Q: An isoleucine lies midway along a strand of this bacterial acylphosphatase, with a helix nearby and a nanobody modelled against both. These are the sequences.

Target: MSTDGKTIRVVIRGRVQGVSYRAWTKKQADRHGVAGWVRNLPDRTVEALFSGPAEAVDALLAACRRGPFAARVDGIEVSEEAEPAPGAGFNIRA

Starting nanobody: DVQLVESGGGLVQPGGSLRLSCAASGRISGILMMGWFRQAPGKAREFVVAINFLGGTDDAVSLEGRFTISRDNAKNTVYLQINSLRPEDTAVYYCASSRFWSRTGYDILSEYSYWGQGTLVTVSS

This is the structural model for those sequences.
Amino acid sequence: MSTDGKTIRVVIRGRVQGVSYRAWTKKQADRHGVAGWVRNLPDRTVEALFSGPAEAVDALLAACRRGPFAARVDGIEVSEEAEPAPGAGFNIRA
Amino acid sequence: DVQLVESGGGLVQPGGSLRLSCAASGRISGILMMGWFRQAPGKAREFVVAINFLGGTDDAVSLEGRFTISRDNAKNTVYLQINSLRPEDTAVYYCASSRFWSRTGYDILSEYSYWGQGTLVTVSS
Repeated sequence: MSTDGKTIRVVIRGRVQGVSYRAWTKKQADRHGVAGWVRNLPDRTVEALFSGPAEAVDALLAACRRGPFAARVDGIEVSEEAEPAPGAGFNIRA
Repeated sequence: DVQLVESGGGLVQPGGSLRLSCAASGRISGILMMGWFRQAPGKAREFVVAINFLGGTDDAVSLEGRFTISRDNAKNTVYLQINSLRPEDTAVYYCASSRFWSRTGYDILSEYSYWGQGTLVTVSS
């Protein structure tokens, strides 16, 4: 089992705003022990930063492909490796 | 920042099999798709098969299931198993990857950002 840390920034497209996607993502991140944040963007996408053990970040990314029941994920982009989250926990941002 | 190196090409007889490898290195932590394309002389580059970050695959229907992709995450390598080789399979085979996944974009060349140099497969009697 890998213990290497991983930090990724992701943009999620589809029917992902107004469907509790951010709240669902925070619940998943907390379950997997992943730090970071999630927010809605003006272009109707969801942006997030996932930081934590590589296996946990990969599991969270896999969960985000599915999303909550009302969501439909049509695309995911990993755009850059961001610096690690400054603290513990996972937050919804404005 | 992603390097892809294909290997395993060569001369094979019709009906034979061949396994190609594509090793990925560099900034690979965000790769969501890896796939194989091929280009025969005088033809456009065409989709063969791809695998997403969850292990889901899609292959070109015209190839009749003779081409199978697999992945070894520990080695950051994907493989192309080619069975029942035919002369029309002669082509340069390219490995490609993307930091983008879409529900329906497995076969769209422009969605793949990183490409290897290719490996030649020649099928002749």

What does the interface look like?

A: The nanobody's CDR3 pairs backbone to backbone with the target strand R72 to S79, which carries that isoleucine, I76. CDR1 meets the strand around V78, and CDR2 rests on the target helix bearing L61, A62 and R65. Numbering is sequential along each chain, not an antibody scheme. Every structure and binding outcome here is computed rather than measured.

Q: Each substitution is in the nanobody and is judged against the current lead, initially the starting sequence. Choose one label for W101E: beneficial, detrimental, or neutral.

A: Strongly detrimental, as predicted. In CDR3, W101 packs against the target's R65 and V73 through I76, and shares a backbone hydrogen bond with I76. Glutamate yields no reliable pose, probably because a small charged group cannot replace that broad ring.

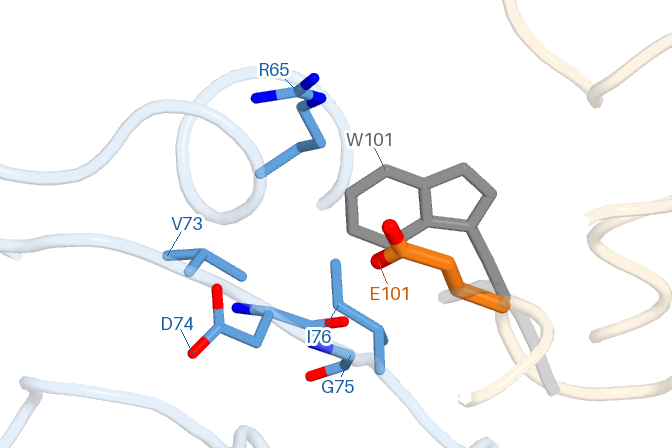
W101E laid onto the earlier pose near target R65 and V73 to I76, with the old side chain gray, the new one orange and target residues blue. Only one of the repeated predictions is pictured each time, with dashes for its possible hydrogen bonds; the discussion ignores those that don't recur across predictions.

Q: If we make W101Y, do we lose affinity?

A: Yes, predicted affinity falls steeply. Tyrosine also leaves the complex without a dependable pose. Aromatic character alone seems insufficient; spanning the target's helix and strand may take tryptophan's larger double ring.

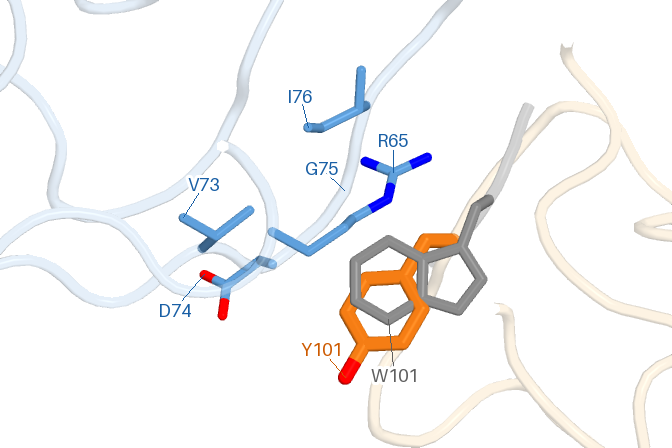
W101Y beside target R65 and V73 to I76.

Q: Help me understand how S29F affects recognition of the target.

A: Predicted recognition suffers. S29, in CDR1, only grazes the target's K6, whereas phenylalanine packs against its I8 and E80. The added contact does not explain the decline.

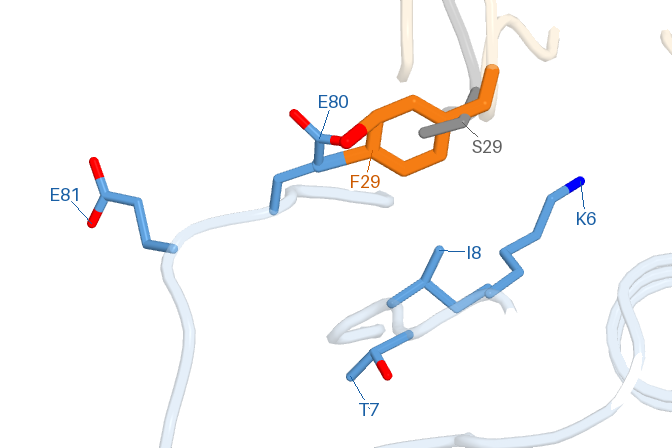
S29F near target K6, I8 and E80.

Q: Would you keep the S102I variant or drop it?

A: Drop it; modelled binding suffers badly. S102, in CDR3, brushes the target's D74 and G75, and isoleucine gives no trustworthy pose. A branched side chain may crowd the loop where it follows the strand.

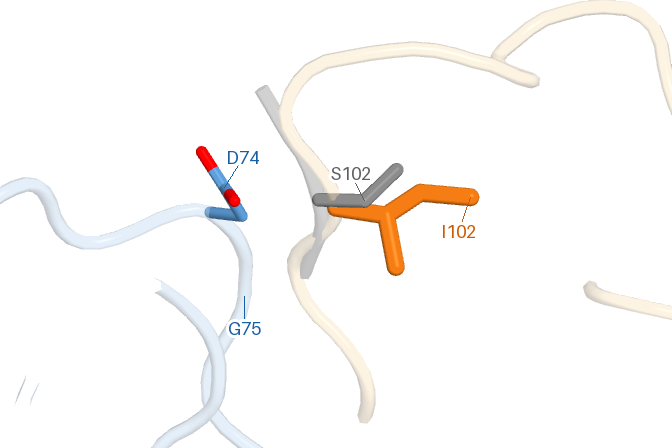
S102I beside target D74 and G75.

Q: Say whether L54R with W101E raises binding.

A: It doesn't; it sharply lowers predicted binding. L54, in CDR2, rests on the target's A62 and R65, but the double variant has no convincing pose. W101E does that alone, so L54R cannot be judged.

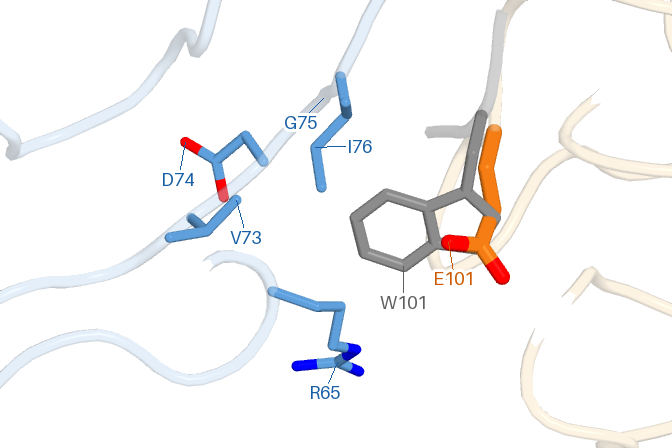
W101E from the double variant, laid onto the earlier pose near target R65 and V73 to I76.

Q: Tell me what G30L does to affinity.

A: It raises predicted affinity, and this design becomes the current lead. Glycine, in CDR1, hardly reaches the target's V78; leucine packs on S79 and E80, plausibly filling vacant space at the strand's end. The nanobody's R99 also gains a salt bridge with target E77 and another hydrogen bond to V78's backbone, while its F100 loses contact with I76.

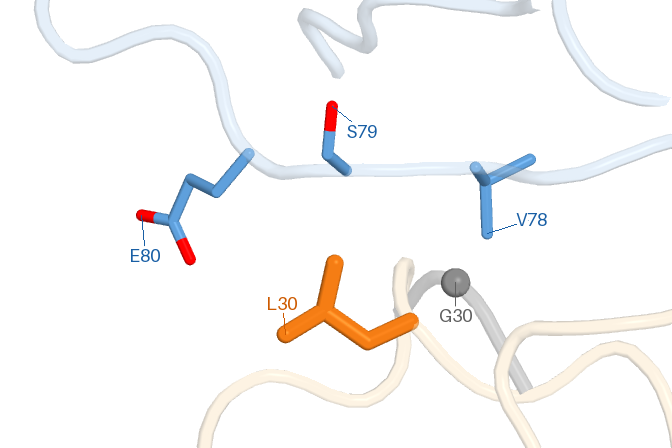
G30L beside target V78, S79 and E80.

Q: Which label fits L32A: beneficial, detrimental, or neutral?

A: Highly detrimental, by prediction. L32, in CDR1, covers the target's I76 and V78, and alanine leaves no reliable pose. A methyl group is probably too short to shield that hydrophobic pair.

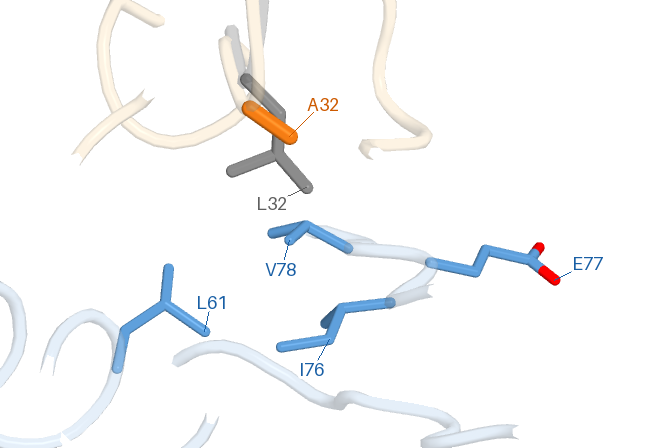
L32A near target L61, I76 and V78.

Q: If we make S29R and S102L together, do we lose affinity?

A: Yes, computed affinity drops a long way. The nanobody's S29 touches target K6, and its S102 skims R13, D74 and G75; with both replaced, no credible pose emerges. Charge repulsion from K6 or crowding at 102 could be responsible, but neither substitution is isolated.

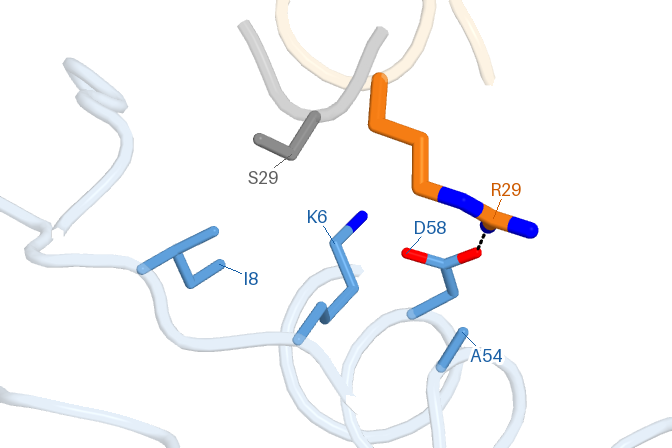
S29R near target K6, I8 and D58.

Q: How does F53W affect recognition?

A: It looks essentially the same in the prediction, so the current lead keeps F53. This CDR2 phenylalanine packs on the target's L61 and I76. Tryptophan holds both and adds R65, suggesting room for a larger ring but little reward.

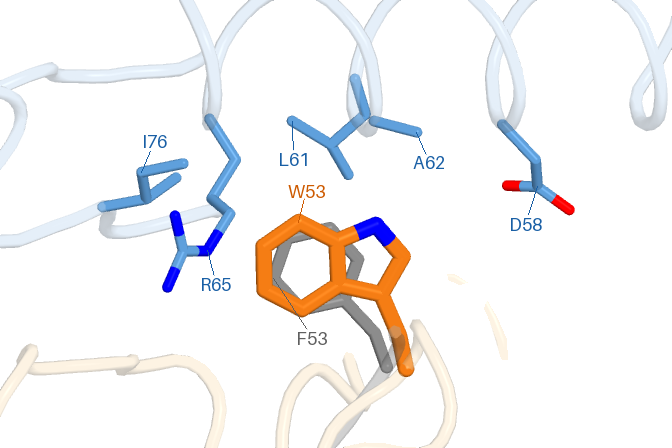
F53W near target L61, R65 and I76.

Q: Would you keep or drop L32I?

A: Drop it; predicted binding is much weaker. Isoleucine retains the target's V78 but loses I76. Elsewhere, the nanobody's S29 gains a hydrogen bond to target E80, and its R103 moves away from R65 and R72. Since the two side chains are isomers, shape seems to matter as well as hydrophobicity.

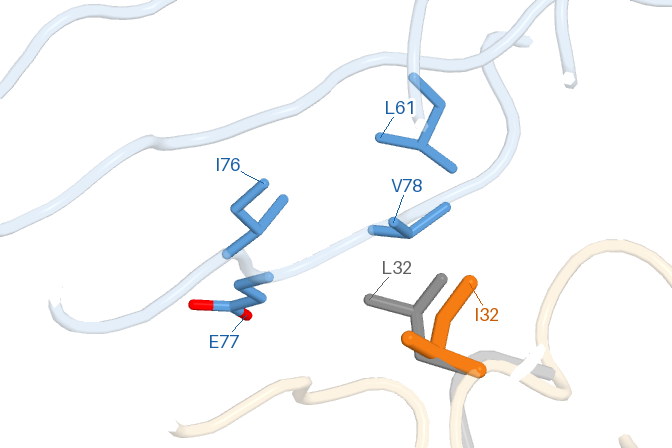
L32I near target I76 and V78.

Q: Say whether L30Y raises binding.

A: It doesn't; modelled binding is far lower. Tyrosine packs on the target's S79 and E80 just as leucine does, so the contacts leave this unexplained. A rigid ring may fit less comfortably.

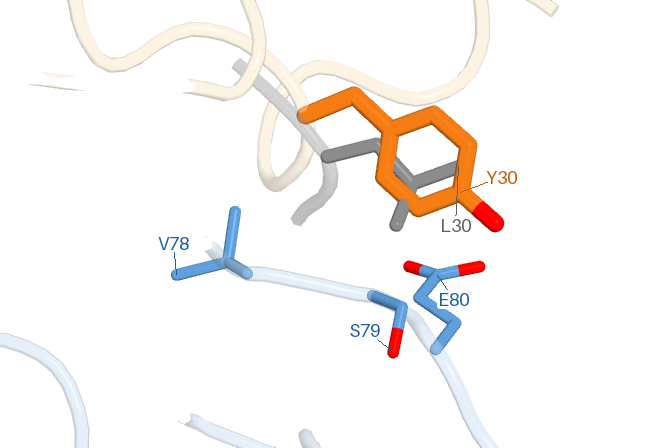
L30Y beside target V78, S79 and E80.

Q: What do S29W and R99N together do to affinity?

A: They raise it in the prediction, and both enter the current lead. W29 trades serine's packing on target K6 for glancing contact with K6, I8 and E80. In CDR3, N99 gives up arginine's packing and its salt bridge to target E77, but preserves the hydrogen bonds to V78's backbone. The nanobody's F100 also regains I76. Neither substitution can take the credit alone.

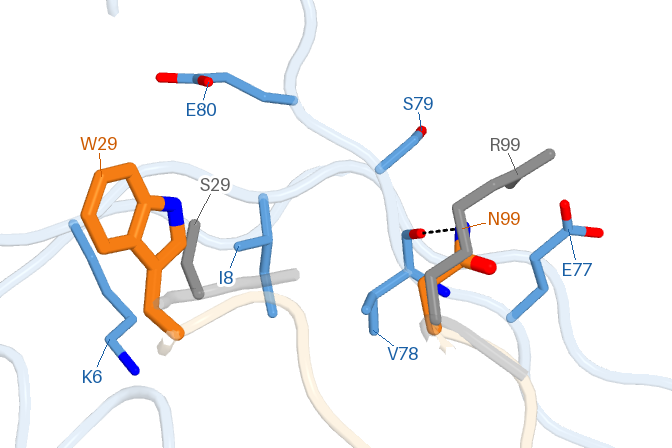
R99N and S29W near target K6, I8, E77, V78 and E80.

Q: Choose a label for L30V with F100N: beneficial, detrimental, or neutral.

A: Severely detrimental, as computed. Leucine now packs on the target's V78, S79 and E80, while valine just grazes V78 and E80. Asparagine keeps phenylalanine's contact with target E77 but loses G75 and I76. Packing thins at both positions, and either could be at fault.

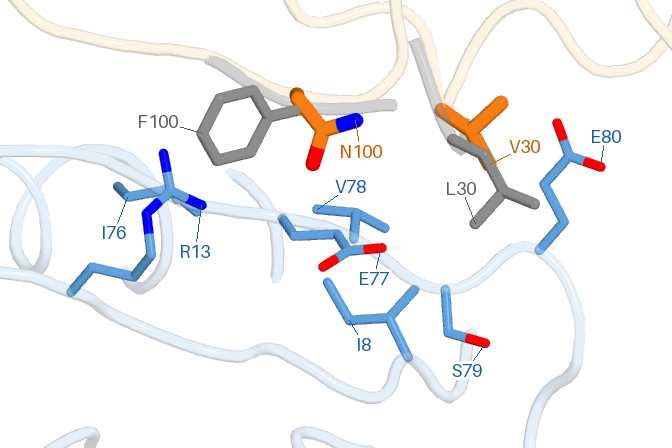
F100N and L30V along target I76 to E80.

Q: Do we lose affinity with L30E?

A: Yes, a great deal is expected to go. Glutamate hydrogen-bonds to the backbone of target E80, but forfeits leucine's packing and brings two negative charges close together. Those costs probably outweigh the new bond.

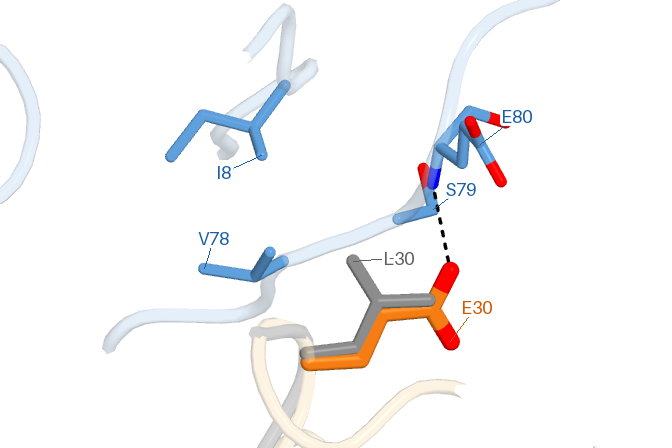
L30E beside target V78, S79 and E80.

Q: Help me understand what F100R does to recognition.

A: Predicted recognition improves, making this design the current lead. Arginine gives up phenylalanine's contacts with target G75 and I76, but still packs on E77 and forms a salt bridge with it. That acid lost its nanobody partner with R99N, and appears to welcome a new one.

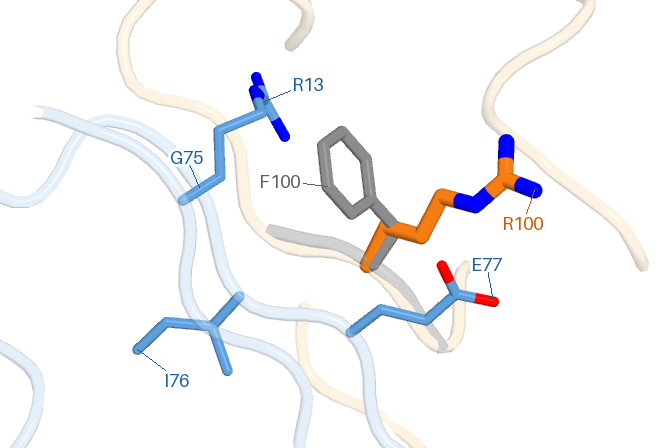
F100R near target G75, I76 and E77.

Q: Would you keep the R100I variant or drop it?

A: Drop it; computed binding suffers. Isoleucine packs on target E77 without the salt bridge, and a new hydrogen bond from the nanobody's S102 to target R13 evidently fails to compensate. This supports a role for positive charge at 100.

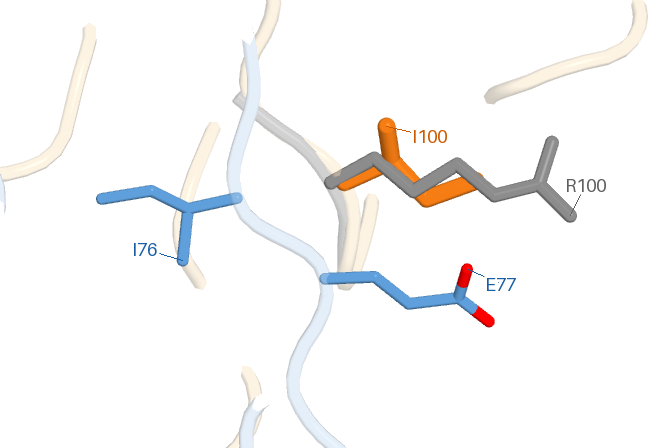
R100I beside target I76 and E77.

Q: Say whether L30W raises binding.

A: It doesn't; predicted binding falls heavily. Tryptophan keeps the target's S79 and E80 but loses V78. As with tyrosine, a bulky ring seems a poorer fit than leucine.

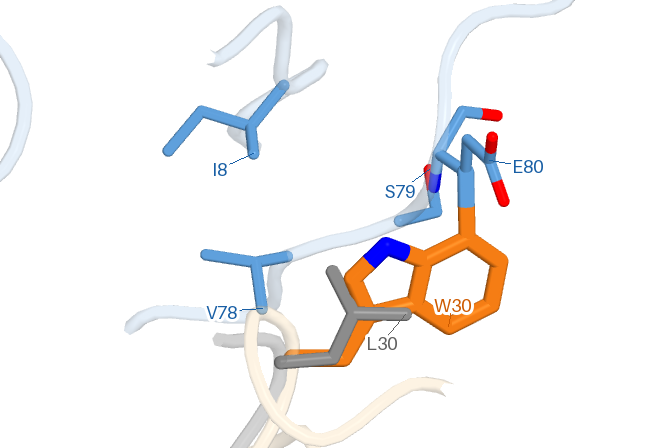
L30W near target V78, S79 and E80.

Q: Tell me what R103E does to affinity.

A: It lowers modelled affinity. R103, in CDR3, lies close to the target's positive R65 and R72, yet packs on R72 and D74, forms a salt bridge with D74 and hydrogen-bonds to V73's backbone. Glutamate gains a salt bridge with R65 but otherwise retains only the backbone hydrogen bond with D74. Arginine's network seems worth more than relief from repulsion.

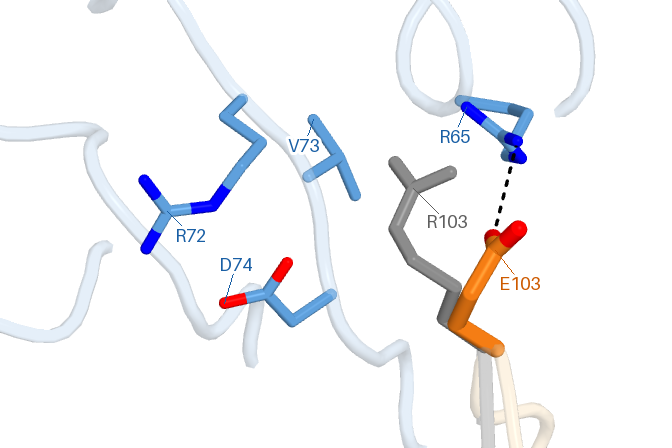
R103E among target R65, R72, V73 and D74.

Q: Is W101K beneficial, detrimental, or neutral?

A: Strongly detrimental, the prediction says. Lysine replaces the ring lying across the target's R65 and V73 to I76, and no dependable pose remains. Glutamate and tyrosine fare similarly, so losing tryptophan's broad surface is a likelier cause than any particular charge.

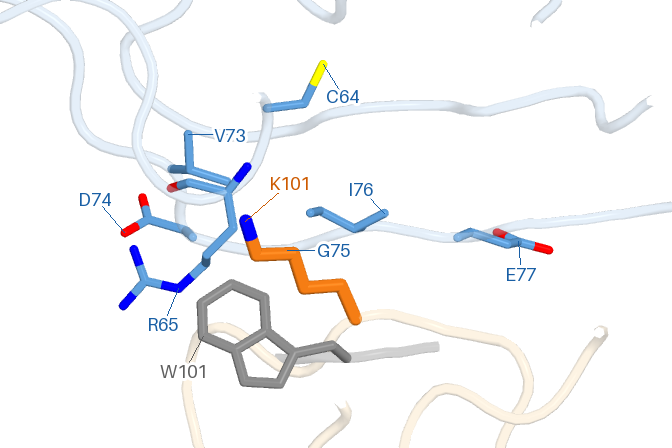
W101K laid onto the earlier pose near target R65 and V73 to I76.

Q: Which design comes out best overall?

A: The one carrying S29W, G30L, R99N and F100R. It is predicted to bind far better than the start, with a confidently modelled interface that includes a salt bridge from the nanobody's R27 to target E80.

Its sequence: DVQLVESGGGLVQPGGSLRLSCAASGRIWLILMMGWFRQAPGKAREFVVAINFLGGTDDAVSLEGRFTISRDNAKNTVYLQINSLRPEDTAVYYCASSNRWSRTGYDILSEYSYWGQGTLVTVSS

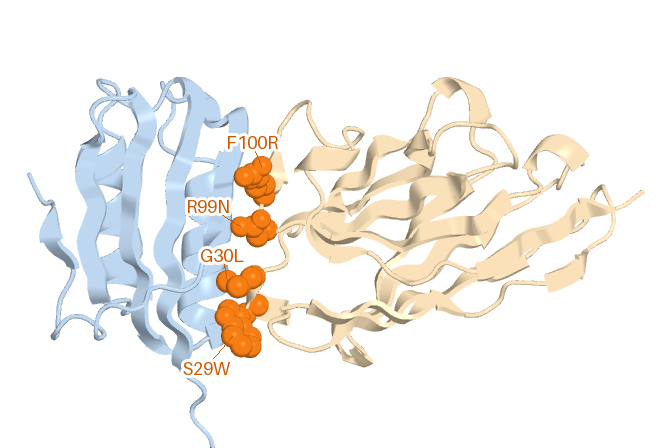
The whole final complex, with the target pale blue, the nanobody pale orange and the side chains that differ from the start as orange spheres.

Q: What does this target want from a binder?

A: The predictions favor a CDR3 that hydrogen-bonds along the target's backbone at D74, I76 and V78, with tryptophan at nanobody position 101 spanning strand and helix. They favor leucine at 32 over the target's I76 and V78, and leucine at 30 against V78 to E80. Arginines at 100 and 103 suit the target's acidic E77 and D74. Either phenylalanine or tryptophan serves at 53 against target L61, while W29 and N99 are supported only as a pair.

They argue against replacing W101, shortening or reshaping L32, putting an aromatic ring or an acid at 30, reversing the charge at 103, and placing a bulky hydrophobic residue at 102.